The target is a response regulator receiver protein from Actinomycetota.

Target sequence: MARTVLVVDDEPHLRELAALSLERVGGFAVLTAGSAEECLAAVAEHGPDLVLLDAMMPGTDGPGTLARLRAAPAGAAVPVVFLTASVQRHQVAQLGALDVLGVLSKPFDPMELSAQVCGLAGWHGP

Starting minibinder sequence: SPSFEELIDEILREHGREPRDLVRSVRSGEYPSDESREYAIIVLEVLKASEELRVRQNEGDEELREKYRRKVEAAERLIEELRRM

Every structure and binding outcome described here comes from a model, and none has been measured.

## Candidate 1: position 53

With p.Leu53Lys, the predicted interface is worse than that of the incumbent, the best design so far and for now the starting sequence. The mutation puts a flexible, positive side chain in place of a hydrophobic one on binder helix 3. Neither design docks reliably, so there are no contacts to explain the difference.

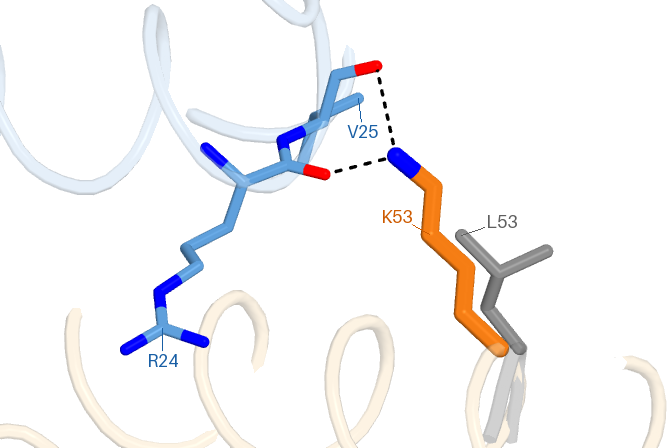
Binder mutation p.Leu53Lys near target Arg24 and Val25, with the old binder overlaid on the new pose, the old side chain gray, the new one orange and target residues blue. Throughout, dashed lines are the polar contacts of just the one model drawn; the text counts only contacts that most of the models share.

## Candidate 2: positions 45 and 49

Combining p.Glu45Leu and p.Ala49Gln lowers predicted affinity. Helix 3 loses a negative charge and gains a polar amide one turn along. The binder's placement stays uncertain, and neither change can be singled out.

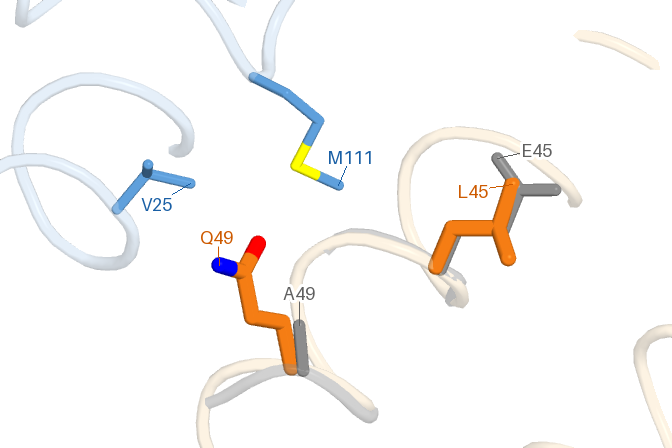
Mutations p.Glu45Leu and p.Ala49Gln near target Val25 and Met111, with the old binder overlaid on the new pose.

## Candidate 3: positions 45 and 53

When p.Glu45Lys and p.Leu53Met are applied, contact with the target is expected to weaken. One reverses a charge on helix 3, while the other keeps a hydrophobic side chain but removes its branch. Again, no dependable binding mode emerges to suggest a cause.

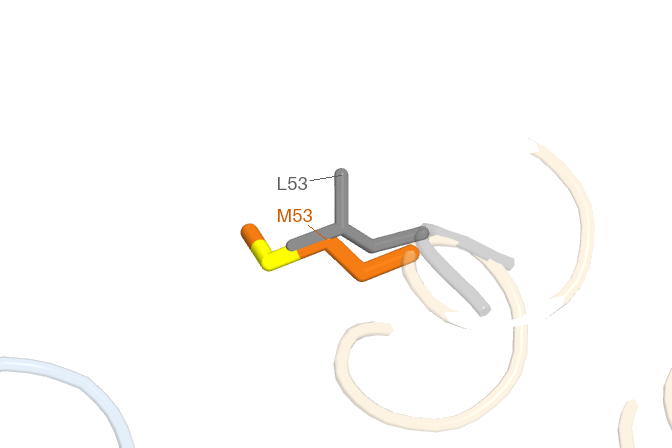
Mutations p.Glu45Lys and p.Leu53Met, with the old binder overlaid on the new pose and no target residue close enough to draw.

## Candidate 4: positions 47 and 50

The interface with p.Leu47Val and p.Ser50Tyr is likely worse than the incumbent's. A hydrophobic side chain on helix 3 shortens, and a small hydroxyl group gives way to a large phenol. With docking still unresolved, their effects cannot be told apart.

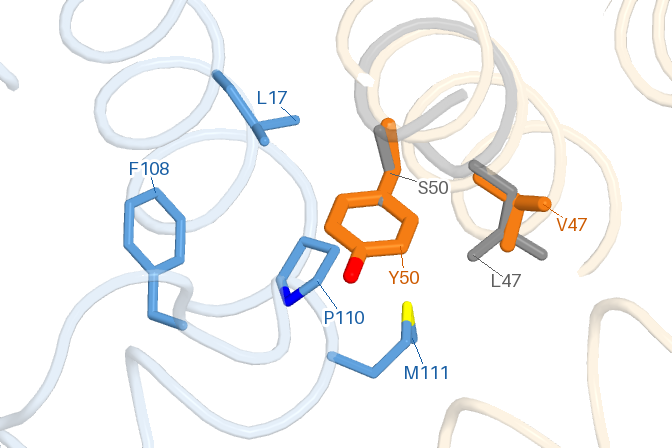
Mutations p.Leu47Val and p.Ser50Tyr beside target Leu17, Phe108, Pro110 and Met111.

## Candidate 5: positions 17, 45 and 50

Together, p.Arg17Trp, p.Glu45Val and p.Ser50Trp reduce modelled affinity. Three polar or charged residues on helices 2 and 3 become hydrophobic, yet the binder finds no settled position. Extra nonpolar surface generally helps only where the target offers a matching shape.

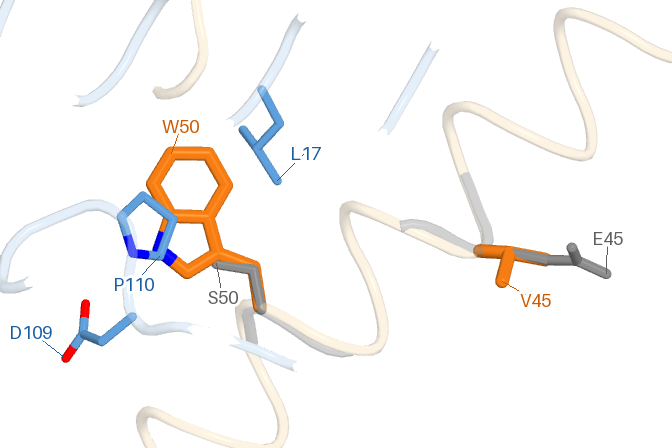
Mutations p.Glu45Val and p.Ser50Trp near target Leu17, Asp109 and Pro110, with the old binder overlaid on the new pose.

## Candidate 6: positions 50 and 56

With p.Ser50Asn and p.Arg56His, predicted contact with the target strengthens, and this candidate becomes the incumbent. For the first time, the binder docks convincingly. Its Asn50 rests against target Leu17 and Pro110, while its His56 lies against target His13 and hydrogen bonds to target Glu11.

Asparagine reaches further than serine without aromatic bulk, and histidine offers a flat ring that can also hydrogen bond. Either could help seat helix 3, but they arrive together and neither can take the credit alone.

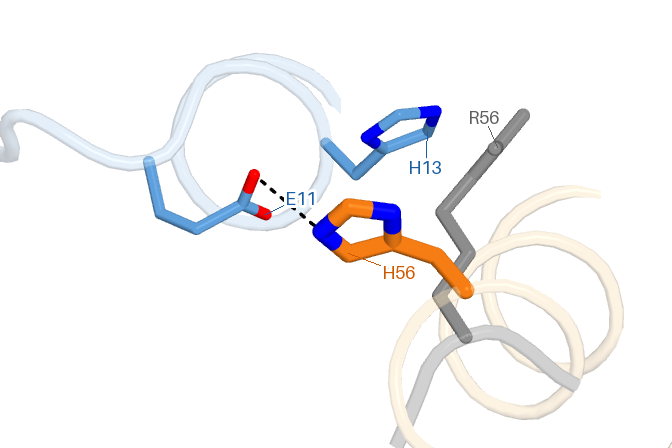
Mutation p.Arg56His beside target Glu11 and His13.

## Candidate 7: positions 46 and 53

The predicted interface for p.Val46Leu with p.Leu53Asp is far worse than the incumbent's. Binder Val46 nestles among target Leu20, Pro110 and Met111, and binder Leu53 covers target His13 and Leu14. After the mutations, reliable docking is lost. Leucine may be too long for the first site, and aspartate brings a charge that is costly to bury at the second.

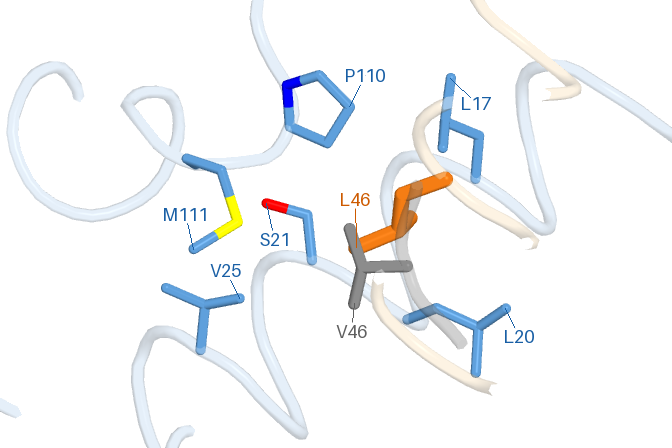
Mutation p.Val46Leu among target Leu17, Leu20, Val25, Pro110 and Met111.

## Candidate 8: positions 43, 47 and 49

Introducing p.Val43Ala, p.Leu47His and p.Ala49Met sharply lowers predicted affinity. In the incumbent, binder Val43 and Leu47 both lean on target Met111, while binder Ala49 just brushes target Leu17 and Leu20. The candidate has no stable placement. Shrinking one partner of the methionine and making the other polar plausibly weakens that hydrophobic cluster, though crowding at position 49 could also contribute.

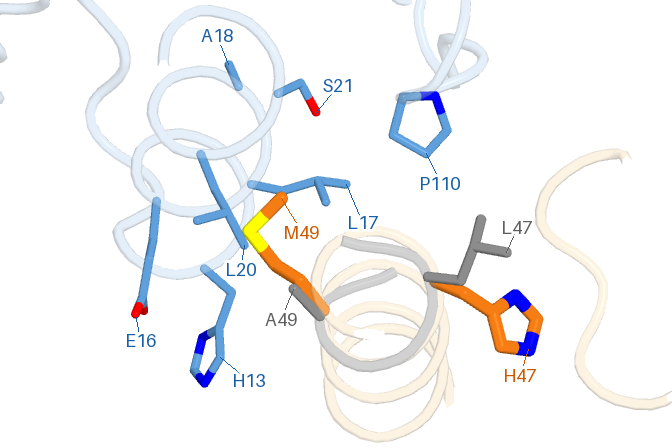
Mutations p.Leu47His and p.Ala49Met near target Leu17, Leu20 and Pro110, with the variant overlaid on the earlier design's pose.

## Candidate 9: positions 17 and 46

When p.Arg17Lys and p.Val46Met are applied, modelled binding weakens greatly. Binder Arg17, on helix 2, forms a salt bridge with target Glu112, and Val46 sits against target Leu20, Pro110 and Met111. The candidate no longer docks reliably. Since lysine keeps the positive charge, suspicion falls on the longer side chain at position 46, although the pair does not prove it.

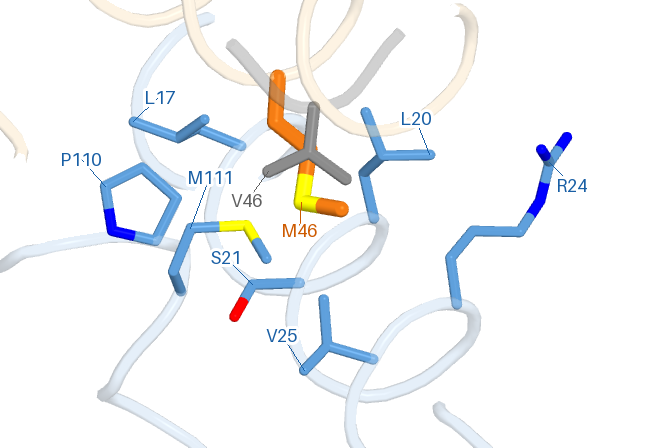
Mutation p.Val46Met among target Leu20, Arg24, Val25, Pro110 and Met111.

## Candidate 10: position 19

The interface with p.Pro19Asn is likely better than the incumbent's, and the mutation is carried forward. Neither residue at this helix 2 position keeps any lasting contact with the target, and binder Val46 even loses its contact with target Met111. The contacts therefore do not explain the gain. Replacing a rigid proline might let the binder's backbone settle differently.

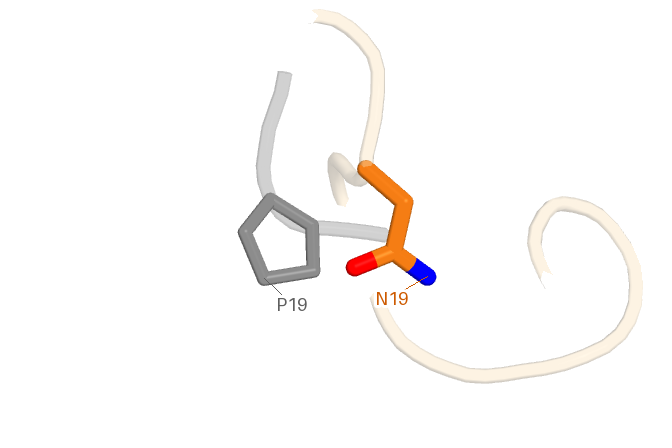
Mutation p.Pro19Asn, with no target residue close enough to draw.

## Candidate 11: positions 39 and 56

Pairing p.Tyr39Gln with p.His56Arg lowers predicted affinity. On helix 3, Tyr39 only grazes target Met111, and Gln39 makes no consistent contact. Binder His56 by now simply rests against target His13; the restored arginine does the same and adds a hydrogen bond to it. An extra hydrogen bond is thus no guarantee of improvement, perhaps because pinning down a flexible side chain has its own cost.

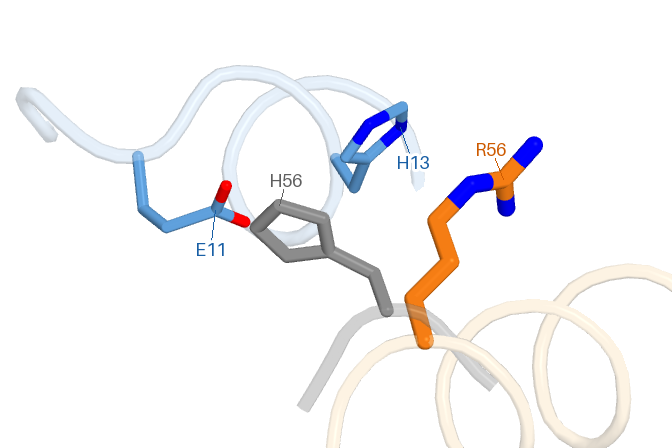
Mutation p.His56Arg beside target Glu11 and His13.

## Candidate 12: positions 5, 39 and 44

With p.Glu5Asp, p.Tyr39Gln and p.Leu44Met, contact with the target is predicted to strengthen, and all three enter the incumbent. None of the new residues, on helices 1 and 3, touches the target consistently. However, binder Val46 regains target Met111, which suggests an indirect adjustment of the fit. Because Gln39 is tolerated here, the arginine looks the likelier liability in candidate 11.

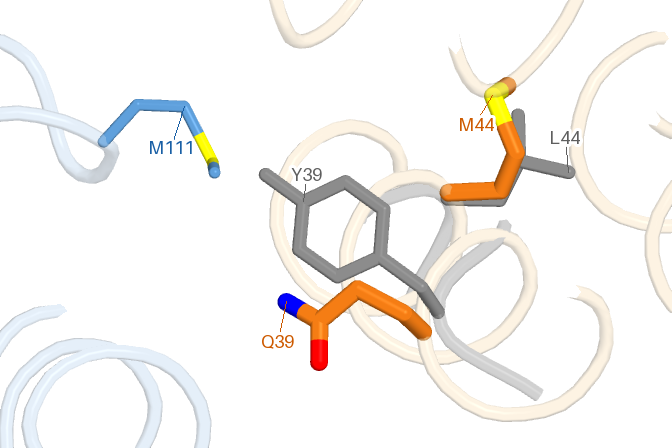
Mutations p.Tyr39Gln and p.Leu44Met, with target Met111.

## Candidate 13: position 46

For p.Val46Ala, the computed interface is far worse than the incumbent's. Binder Val46 now touches target Leu20, Val25, Pro110 and Met111, and trimming its two methyl groups is enough to abolish reliable docking. This single mutation shows how much the prediction depends on the valine. Taken with the leucine and methionine candidates, it suggests a snug hydrophobic site that alanine underfills and longer side chains overfill.

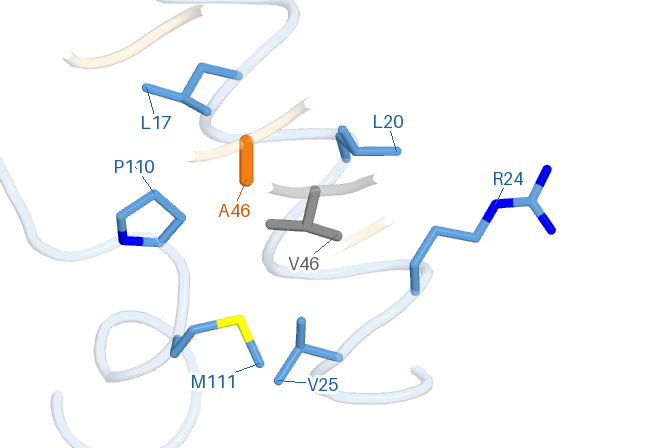
Mutation p.Val46Ala among target Leu17, Leu20, Val25, Pro110 and Met111.

## Candidate 14: positions 47 and 53

Combining p.Leu47Phe and p.Leu53Ile cuts predicted affinity steeply. The binder's two leucines meet target Met111 and the target's His13 and Leu14 pair, respectively, whereas the candidate's placement is uncertain. Both replacements are hydrophobic, so shape is the likely problem: phenylalanine adds a rigid ring, and isoleucine moves the branch closer to the backbone. Either or both could be responsible.

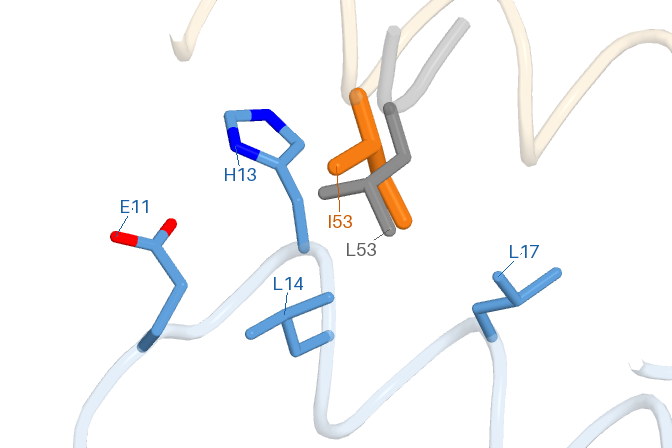
Mutation p.Leu53Ile beside target Glu11, His13, Leu14 and Leu17.

## Candidate 15: positions 15 and 50

When p.His15Leu and p.Asn50Val are applied, binding is expected to weaken greatly. Binder His15, on helix 1, hydrogen bonds to target Asp109 and lies against target Met111. Leucine cannot make that bond and only skims the methionine. Binder Val50 keeps target Leu17 but loses the asparagine's contact with target Pro110.

Elsewhere, binder Ile42 takes over target Val25 from Val46, and binder Leu47 leaves target Met111. The pattern suggests that helix 3 shifts when these polar residues are replaced.

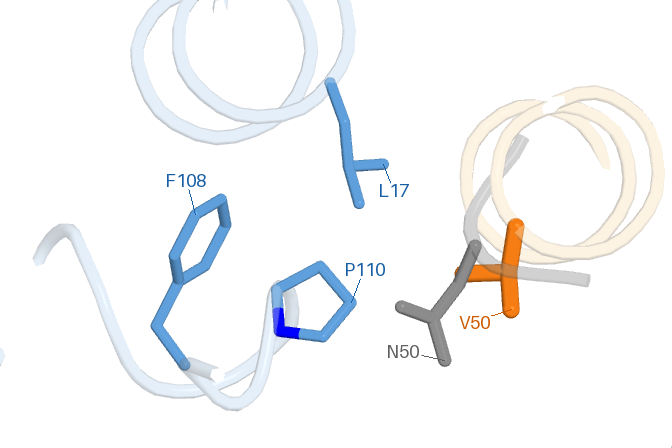
Mutation p.Asn50Val beside target Leu17, Phe108 and Pro110.

## Candidate 16: positions 38, 43 and 50

The predicted interface with p.Glu38Lys, p.Val43Met and p.Asn50Ile falls far below the incumbent's. Binder Glu38 forms a salt bridge with target Arg24, so lysine would turn attraction into repulsion. The other mutations alter the binder's fit against target Met111, from position 43, and target Leu17 and Pro110, from position 50. No trustworthy docking remains, and any of the three could contribute.

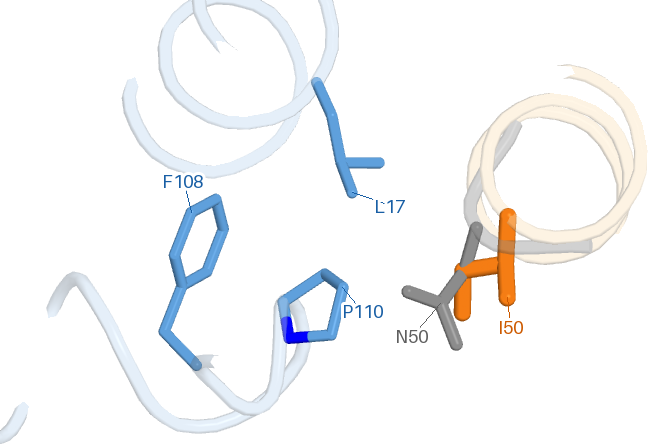
Mutation p.Asn50Ile beside target Leu17, Phe108 and Pro110.

## Candidate 17: positions 47 and 50

Together, p.Leu47Tyr and p.Asn50Ala greatly lower modelled affinity. Binder Tyr47 still meets target Met111, as leucine does, but Ala50 reaches only target Leu17 and lets go of Pro110. Binder His15 also loses its hydrogen bond to target Asp109, and Val46 loses target Val25. A larger residue one turn from a smaller one may tilt the helix away from its other partners.

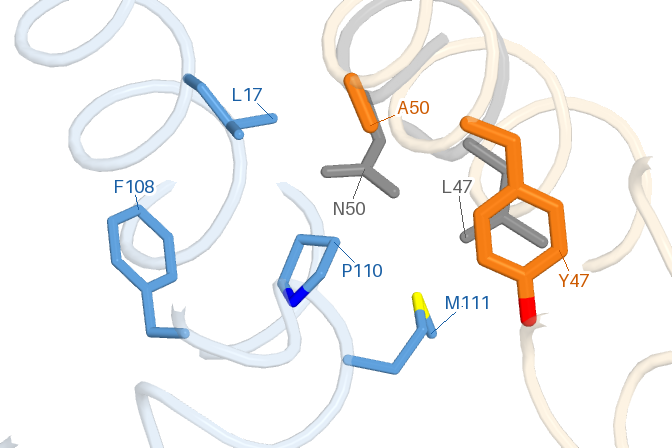
Mutations p.Leu47Tyr and p.Asn50Ala beside target Leu17, Phe108, Pro110 and Met111.

## Candidate 18: positions 31 and 47

With p.Tyr31Asp and p.Leu47Val, predicted contact with the target strengthens, and both are kept. Position 31 lies in a binder loop and has no persistent target contact before or after. Val47 preserves the contact with target Met111, while binder His15 adds one with target Pro110.

The shorter side chain may let the target loop approach more closely, though the loop mutation could also matter. The same valine appears in the weaker candidate 4, alongside Tyr50 in a binder with no settled position, so context seems important.

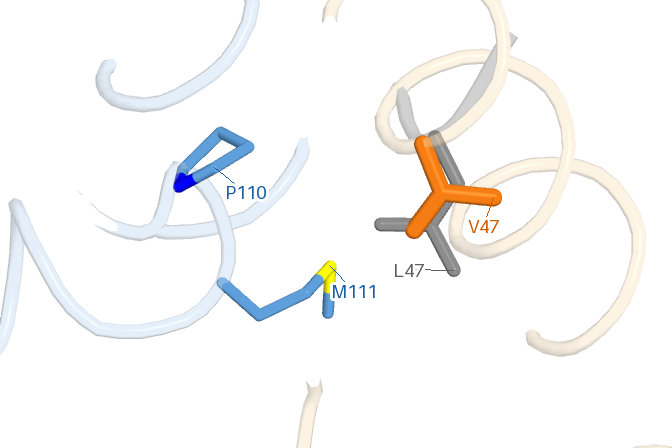
Mutation p.Leu47Val beside target Pro110 and Met111.

## Candidate 19: position 50

The interface with p.Asn50Glu is predicted to be far worse than the incumbent's. Glutamate still touches target Leu17 and Pro110, but the surrounding contacts deteriorate. Binder His15 loses its hydrogen bond to target Asp109, Val47 leaves target Met111, and Ile42 replaces Val46 against target Val25.

A longer, charged side chain probably sits poorly on this nonpolar patch and displaces the helix. Keeping a residue's own contacts is not enough when its neighbors lose theirs.

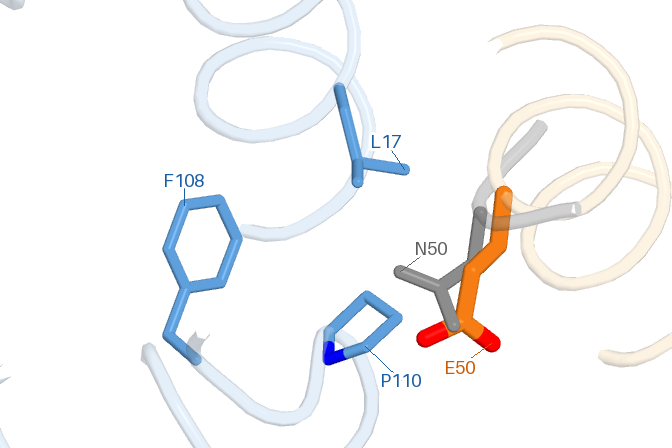
Mutation p.Asn50Glu beside target Leu17, Phe108 and Pro110.

## What the predictions favor

The best design is candidate 18, with a confidently modelled interface and far better predicted binding than the start. It carries p.Glu5Asp, p.Pro19Asn, p.Tyr31Asp, p.Tyr39Gln, p.Leu44Met, p.Leu47Val, p.Ser50Asn and p.Arg56His.

Final sequence: SPSFDELIDEILREHGRENRDLVRSVRSGEDPSDESREQAIIVMEVVKANEELRVHQNEGDEELREKYRRKVEAAERLIEELRRM

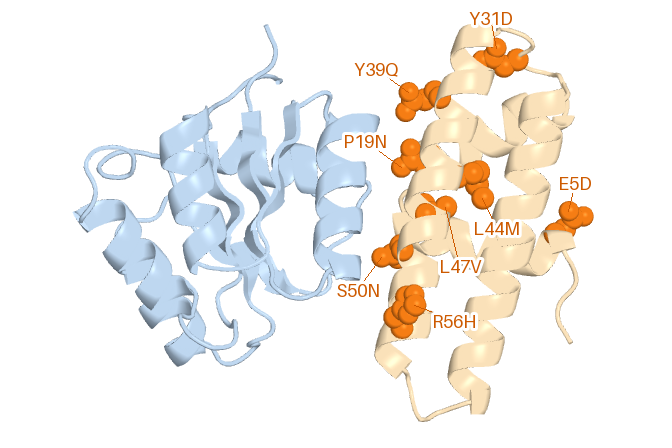
The final complex, with the target pale blue, the binder pale orange and side chains that differ from the start as orange spheres.

The predictions favor a binder helix that lays compact hydrophobic side chains across the target's helical surface and neighboring loop. Binder Val46 is central, meeting target Leu20, Val25, Pro110 and Met111. Binder Val43 and Val47 flank that methionine, while Leu53 covers target His13 and Leu14. At position 50, a medium-sized, neutral amide is favored against target Leu17 and Pro110: every candidate that replaces the asparagine is predicted to bind far less well.

Around this core, the models favor well-placed polar residues. Binder His15 hydrogen bonds to target Asp109 and touches Pro110 and Met111, and binder His56 rests on target His13. Target Arg24 appears to suit a nearby acid, finally supplied by binder Glu45, with Ile42 lying alongside.

The changes to avoid are shrinking position 46 and putting a negative charge at position 50, each tested alone. Combined mutations also argue, less directly, against longer side chains at 46, rings at 47, and replacing His15 or Leu53. Positions away from the target remain worth varying, since predicted gains also come from mutations that make no steady contact with it.